# Designing a nanobody against an LPD29 domain-containing protein

The target is an LPD29 domain-containing protein from Nocardia salmonicida.

Target sequence: MTTTRVLHPAAVARRVRAALARRWPGVPFVVRAGRGDWINWVTVRWSDGPPAAAVEDITHRFGSLAHGHDAAGPVVFGIHGVLTDREITAAGYDTVAAAIERRCLVRVPRTDADAIDWTAAYPTKITTPIVLGPSAGTLAGIYGPGQAEPISLSRALAIVADAAELPPARPRCAPPAAAARARLLAVARRMLDTTRSPRTAGVHR

Starting nanobody, numbered sequentially along the chain: QVQLVESGGGLVQPGRSLRLSCAASGYFFSGQNMAWYRQAPGKQRELVASIDRGGTTTYADSVKGRFTISRDNGKNTVYLQMNSLKPEDTAVYYCNVVPRDYWGQGTQVTVSS

Folding the sequences together gives this model.
């Protein structure tokens, strides 16, 4: 009988990162052990890509001192939980806006700079139900109780974006040349099997 | 951009209740992990309660059983129900988007006879 080991947050973060990379190899998740008040937590950040609910179906398996295994035997994940933090980019909202315009025959207001005009979208009401599809990863309507109650266009954009799988966001910065080559090789290997992501500390503000 | 506004603070007697509200702009709140912190004069800011986007809550030992954090996604608002208030609960209360560093301006709660 092997002795169960307790993994500290940094080790748990590596396990979470590997699990997410297997499921969504093209999504650049930032997975870290928490700091300060959140020292016994793991955080997961990403832009666009999968909905947070889908990510949480995986990450909740690591929380609340969950049990698991590694090559050395049984382990306990020594964290209180995993915090997910998804950012929807302007491009992500543009994808959602186009889908809503087609399905609801409505125009999403735009500023002179062609960005979504959230101030104008707030008072705009839509009455067409938006029904989400039954599977993650489709831009389907909001699954409601079948009512025709008006909702604001800004709320519809947010609800659809939260539920939708979106194209992954573009990278925000390039790593140093040598590290970039090593990362490209690691990413390519990850697409064939599972590998740990390179360091990303402090650059993505 | 997320902007946070706290409200509902005030002066109350010990044993009474208050309900704090935190409204977020940016058109959806349901995708955020939220927390309440407090800071008493001359003290460090401390975590009081948290709620993740799935509804799982945590509490500081000093408030467990007396305070309840909740959210109403339809109103884009997070609440802190504070029951059985004590003078030790006197502080400025802040809401925060976790793990981001977005803070509101705070609302003063004073518990005094």
């Amino acid at each position: 009988m092997t002795t169960t080991r307790v993994l500290h947050p940094a080790a748990v973060a590596r396990r979470v990162r590997a699990a997410l990379a297997r499921r969504w190899p093209g999504v650049p998740f930032v997975v870290r052990a928490g700091r300060g008040d959140w020292i016994n937590w793991v955080t997961v950040r990403w832009s666009d890509g999968p909905p947070a609910a889908a990510v949480e179906d995986i990450t909740h398996r690591f929380g609340s001192l969950a049990h698991g295994h590694d090559a050395a035997g049984p382990v306990v994940f020594g964290i209180h939980g995993v915090l997910t933090d998804r950012e929807i980019t302007a491009a992500g909202y543009d994808t959602v806006a186009a889908a809503i315009e087609r399905r609801c025959l409505v125009r999403v207001p735009r500023t002179d700079a062609d960005a979504i005009d959230w101030t104008a979208a707030y008072p705009t009401k839509i009455t067409t139900p938006i029904v989400l599809g039954p599977s993650a990863g489709t831009l389907a309507g909001i699954y409601g109780p079948g009512q025709a109650e008006p909702i604001s266009l800004s709320r519809a954009l947010a609800i659809v974006a939260d539920a939708a799988e979106l194209p992954p966001a573009r990278p925000r910065c390039a790593p140093p040349a040598a590290a970039a080559r090593a990362r490209l090789l690691a990413v390519a290997r990850r697409m064939l099997d599972t590998t740990r992501s390179p360091r990303t500390a402090g650059v993505h503000r | 951009q997320v902007q946070l506004v706290e409200s509902g603070g005030g002066l109350v007697q010990p044993g009474r209740s208050l309900r704090l509200s935190c409204a977020a702009s940016g058109y959806f709140f349901s995708g955020q992990n939220m927390a309440w912190y407090r800071q008493a004069p001359g003290k460090q800011r401390e975590l009081v309660a948290s709620i993740d986007r799935g509804g799982t809550t945590t509490y500081a030992d000093s408030v467990k059983g007396r305070f309840t954090i909740s959210r109403d996604n339809g109103k884009n608002t997070v609440y802190l129900q504070m029951n059985s208030l004590k003078p030790e609960d006197t502080a400025v209360y802040y809401c925060n988007v976790v793990p981001r560093d977005y803070w509101g301006q705070g609302t003063q709660v004073t518990v005094s006879s």

None of these binders has been made or assayed, so every structure and binding effect is a prediction.

## Mutant 1: G54R

Q: What does G54R, in CDR2 of the starting nanobody, do?

A: It is predicted to strengthen binding. The binder's G54 has no side chain and no steady contact with the target. The binding pose shifts, and the new arginine forms a salt bridge with E56, on a target helix. Placing a long, positive side chain within reach of this acid probably explains the gain. This mutant becomes the template, the best design so far, on which further changes are made and judged.

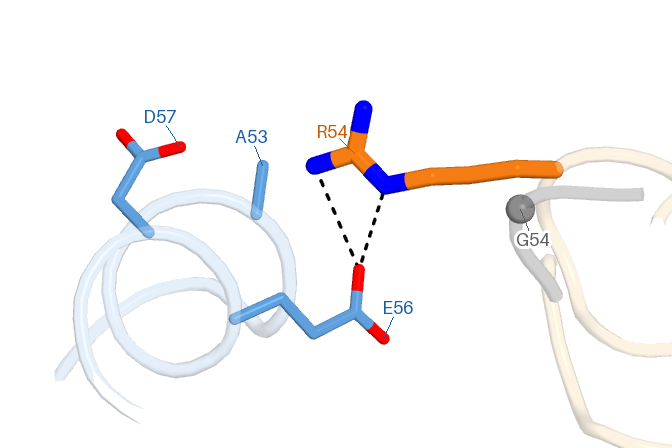
G54R near target residues A53, E56 and D57, with the old side chain in gray, the new one in orange and the target's residues in blue. Throughout, dashed lines are the polar contacts of just the one model drawn; the text goes by what most predictions agree on, which may be fewer bonds.

## Mutant 2: F28Y/R53N

Q: How does F28Y in CDR1 combine with R53N in CDR2?

A: Predicted binding is much weaker. In the template, the binder's F28 rests against target W118, while its R53 lies against target A52 and forms salt bridges with E56 and D162. The mutant cannot be placed reliably, so its contacts are unknown. A short, neutral asparagine cannot make salt bridges, which is a plausible cause, but the two changes arrive together and the blame cannot be divided. Neither is kept.

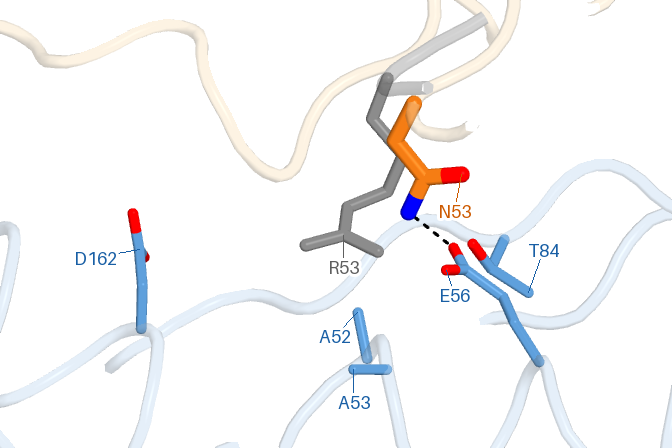
R53N with target residues A52, A53, E56, T84 and D162.

## Mutant 3: P99Q

Q: What happens with P99Q in CDR3?

A: Predicted binding is essentially unchanged. The binder's proline sits against T43 and D85 on the target's strands, and glutamine keeps only T43. As the pose shifts, binder R54 settles more closely against target E56, while binder L47 loses a backbone hydrogen bond to target D37. These gains and losses may cancel. The template keeps its proline.

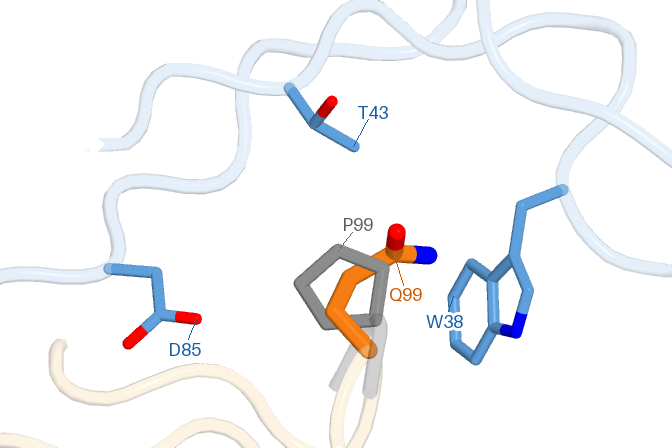
P99Q with target residues W38, T43 and D85.

## Mutant 4: F29L

Q: What is the effect of F29L in CDR1?

A: The change is predicted to impair binding. The binder's F29 has no steady target contact, and the leucine mutant gives no dependable pose, so contacts do not explain the result. The aromatic ring might help hold CDR1 in shape, though that is a guess. F29 stays.

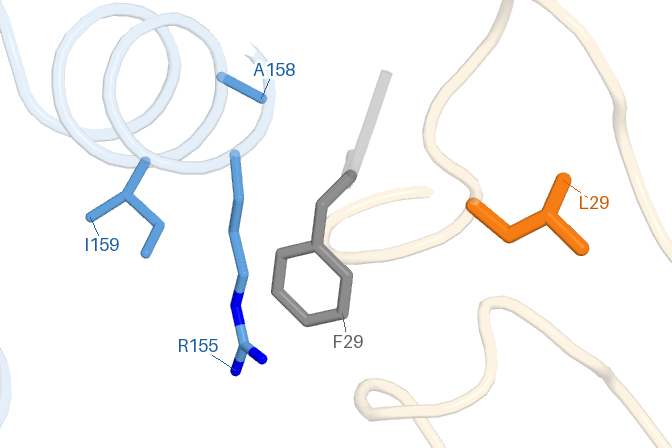
F29L laid onto the template's pose, with target residues R155, A158 and I159.

## Mutant 5: A35Y

Q: How does the binder respond to A35Y, at the end of CDR1?

A: Predicted binding drops sharply. The binder's alanine only grazes W38, on a target loop, and with tyrosine the model finds no convincing arrangement of the complex. A light contact need not mean spare room: the much larger ring may crowd that tryptophan or the binder's own neighboring side chains. The template retains alanine.

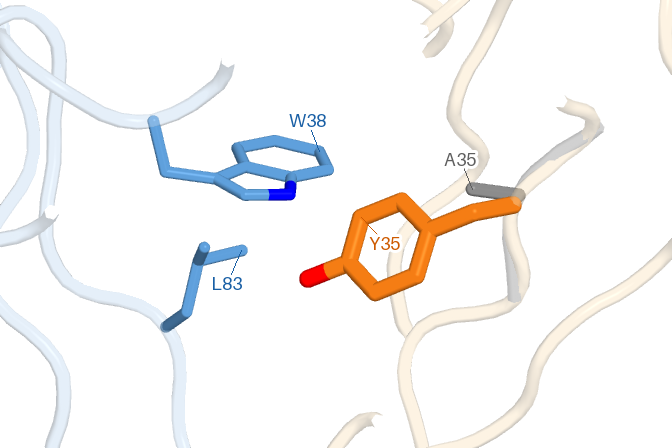
A35Y laid onto the template's pose, with target residues W38 and L83.

## Mutant 6: R100P

Q: What does R100P do in CDR3?

A: It is predicted to diminish binding greatly. The binder's R100 forms a salt bridge with target D85. Proline has no charge to offer, and it also restricts the loop's backbone. Either could matter, but the mutant's pose is too uncertain to tell. The change is dropped.

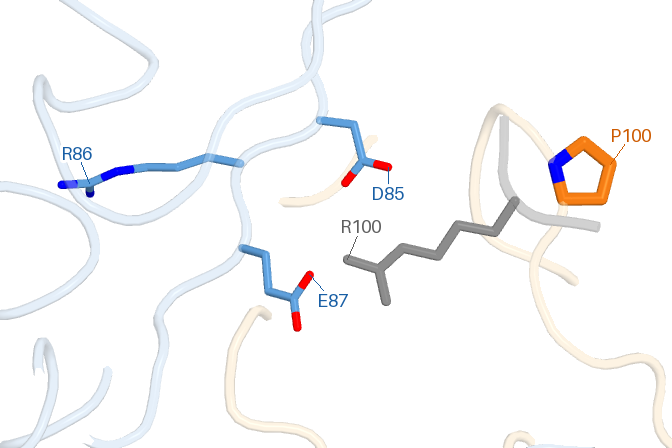
R100P laid onto the template's pose, with target residues D85, R86 and E87.

## Mutant 7: T58I

Q: How does T58I in CDR2 fare?

A: Predicted binding is stronger. The binder's threonine just brushes W41, on a target loop, whereas isoleucine nestles against it in a shifted pose. Both side chains branch near the backbone, but isoleucine is larger and wholly nonpolar, which probably makes it a better partner for a tryptophan ring. The mutant becomes the new template, carrying G54R/T58I.

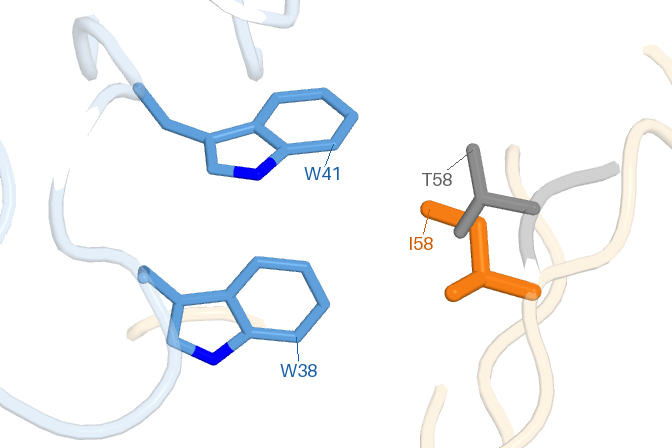
T58I with target residues W38 and W41.

## Mutant 8: R100Y

Q: What comes of R100Y on this template?

A: The change is predicted to weaken binding severely. The binder's R100 lies near the like-charged target R45, but it also makes the salt bridge with target D85. Tyrosine would remove both the repulsion and the attraction. No trustworthy pose emerges, though the outcome suggests that the attraction matters more. Arginine stays.

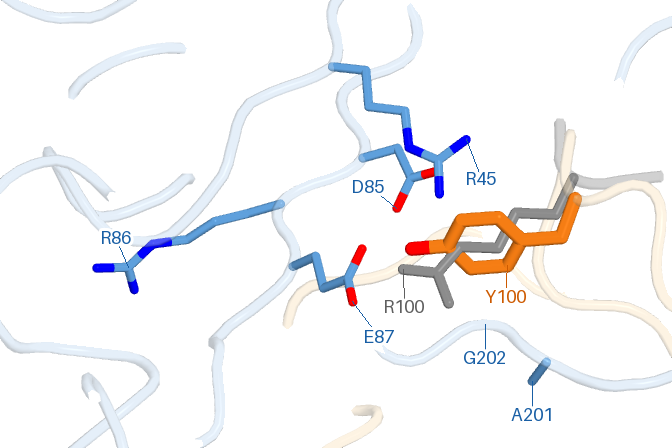
R100Y laid onto the template's pose, with target residues R45, D85, R86, E87, A201 and G202.

## Mutant 9: D52L/V98I

Q: What do D52L in CDR2 and V98I in CDR3 do together?

A: The pair is predicted to boost binding. The binder's D52 has no steady target contact, while leucine lightly touches target W41 and L83. At binder position 98, isoleucine lies against target W38 and L83, just as valine does. The pose shifts, and binder N33 gains a contact with target L83.

Trading a charge for a hydrocarbon side chain may suit this nonpolar patch, and isoleucine's extra carbon may fill it better. Neither change is tried alone, so the credit belongs to the pair. Both join the template, now D52L/G54R/T58I/V98I.

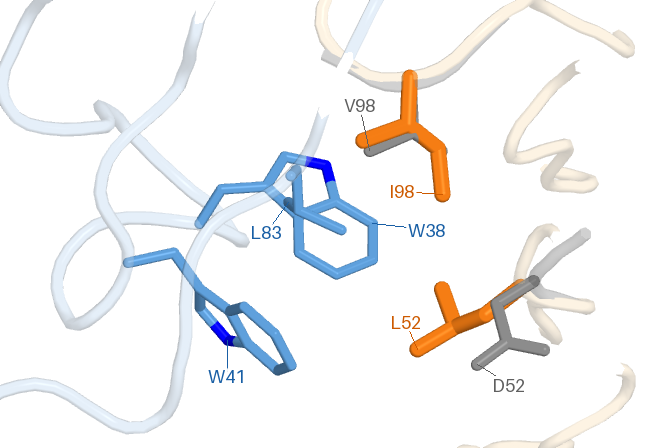
D52L/V98I with target residues W38, W41 and L83, with the previous binder laid onto the new pose.

## Mutant 10: R100Y

Q: How does R100Y behave with D52L/V98I in place?

A: Predicted binding is again far weaker. This time there is a pose to inspect: the binder's tyrosine leans on target D85 and hydrogen-bonds to it, replacing arginine's salt bridge. The pose shifts, and binder Q32 loses its hydrogen bond to the backbone of target R86. Touching D85 is apparently not enough, and a neutral hydrogen bond seems a poor substitute for the charge pair. The template is unchanged.

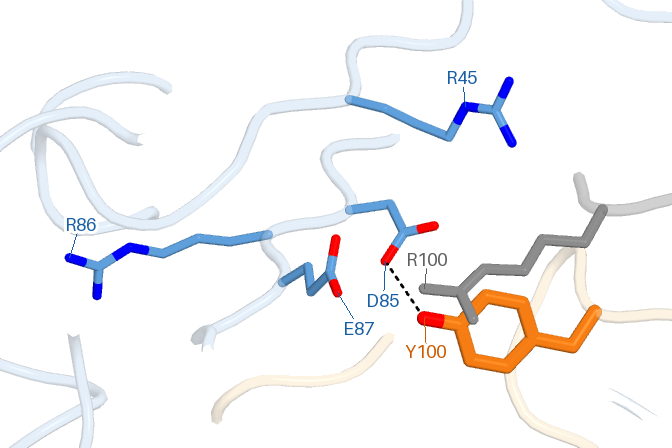
R100Y with target residues R45, D85, R86 and E87.

## Mutant 11: F28N/P99Q

Q: What follows from pairing F28N in CDR1 with P99Q in CDR3?

A: Together they are predicted to impair binding. The binder's F28 now lies along S154, R155 and A158 of a target helix, and asparagine keeps only A158. Binder Q99 retains proline's contact with target T43 but trades D85 for L83.

The pose shifts as well. Binder Y37 switches its hydrogen bond from target W38 to D37, and binder I98 loses target L83. Binder L52 and R54 move closer against target L83 and E56, respectively, apparently without making up the difference. This mutant alone cannot show which change is responsible, and neither is carried forward.

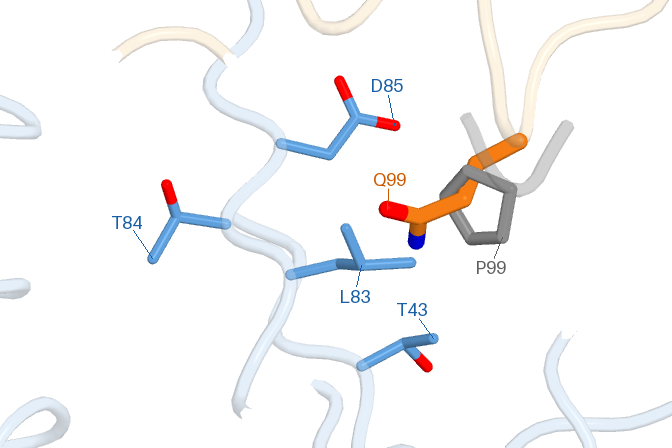
P99Q with target residues T43, L83, T84 and D85.

## Mutant 12: F28N

Q: What does F28N do by itself?

A: Predicted binding stays about level. The binder's asparagine again keeps target A158 while giving up S154 and R155, and binder N33 loses its contact with target L83. The previous mutant's decline therefore seems to require P99Q, either alone on this template or in combination with F28N. With nothing gained, F28 remains.

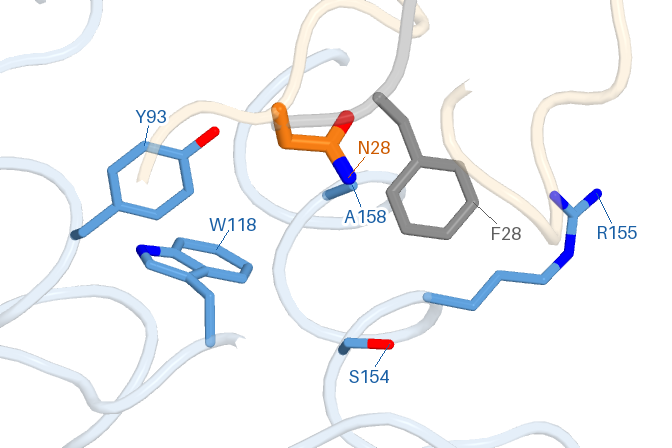
F28N with target residues Y93, W118, S154, R155 and A158.

## Mutant 13: F28T

Q: And what about F28T?

A: It makes no clear difference to predicted binding. Of the target residues that the binder's phenylalanine reaches, S154, R155 and A158, threonine keeps only A158. The ring's wider footprint appears to add little, since another small polar residue does about as well. The template stands.

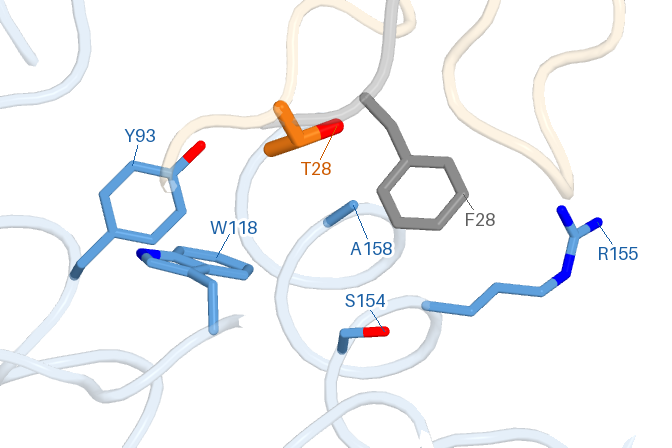
F28T with target residues Y93, W118, S154, R155 and A158.

## Mutant 14: R100Q

Q: What is the result of R100Q in CDR3?

A: Glutamine is predicted to diminish binding. It is long and polar but uncharged, so the binder's salt bridge with target D85 disappears, and the new side chain merely skims target W38. In the shifted pose, binder Y37 also loses its hydrogen bond to that tryptophan. The loss is milder than with proline or tyrosine, but all three results point to the value of a positive charge here. R100 is retained.

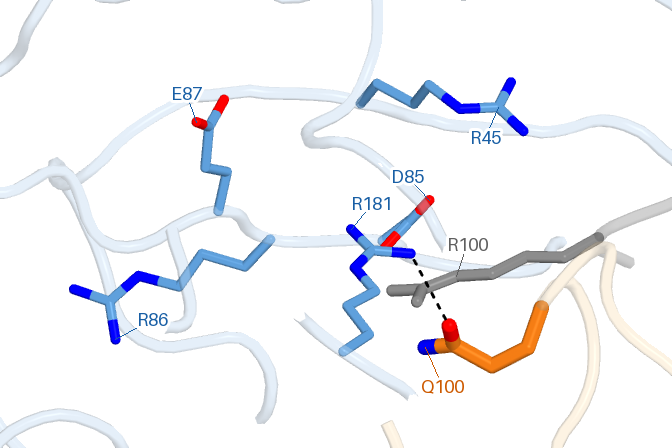
R100Q with target residues R45, D85, R86, E87 and R181.

## Mutant 15: F28L

Q: How does F28L in CDR1 compare with the template?

A: Predicted binding is much the same. The pose shifts, and the binder's leucine makes no steady target contact, giving up S154, R155 and A158 alike. That this costs so little suggests position 28 bears little of the load. The change is not adopted.

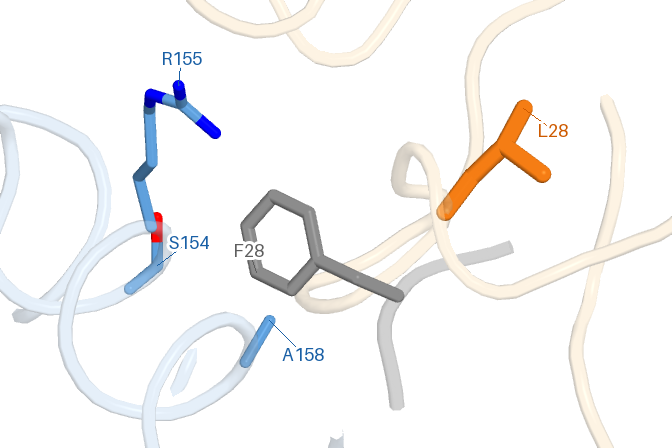
F28L with target residues S154, R155 and A158.

## The final template

The best design is mutant 9, which carries D52L/G54R/T58I/V98I. Its predicted binding is far stronger than the starting nanobody's, and its interface is modelled with confidence.

Final sequence: QVQLVESGGGLVQPGRSLRLSCAASGYFFSGQNMAWYRQAPGKQRELVASILRRGTTIYADSVKGRFTISRDNGKNTVYLQMNSLKPEDTAVYYCNVIPRDYWGQGTQVTVSS

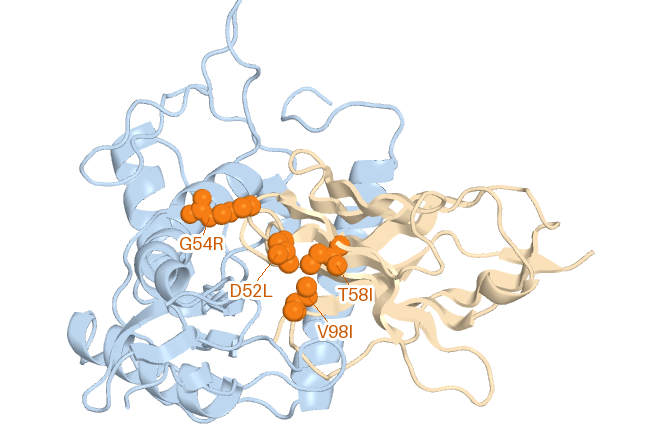
The final complex, with the target in pale blue, the binder in pale orange and the side chains that differ from the start as orange spheres.

## What this target wants from a binder

The predictions favor positive side chains facing the target's acids. Binder R100 pairs with target D85 and is worth keeping despite the nearby target R45. Binder R54 pairs with target E56, and binder R53 with E56 and D162, although R53 is never changed on its own.

They also favor medium-sized nonpolar side chains around target W38, W41 and L83: isoleucine at binder position 58, and L52 with I98 as a pair. Binder L47 and Y37 support this patch through contact and a hydrogen bond with target W38, while binder N33 and Q32 hydrogen-bond to the target backbone at T84 and R86.

Binder position 28 accepts asparagine, threonine or leucine with little predicted effect. P99 is the safer choice against target T43 and D85, since glutamine brings no gain alone and a loss alongside F28N. The predictions argue against tyrosine at binder position 35, leucine at 29, the F28Y/R53N pair and, most consistently, a neutral replacement for R100.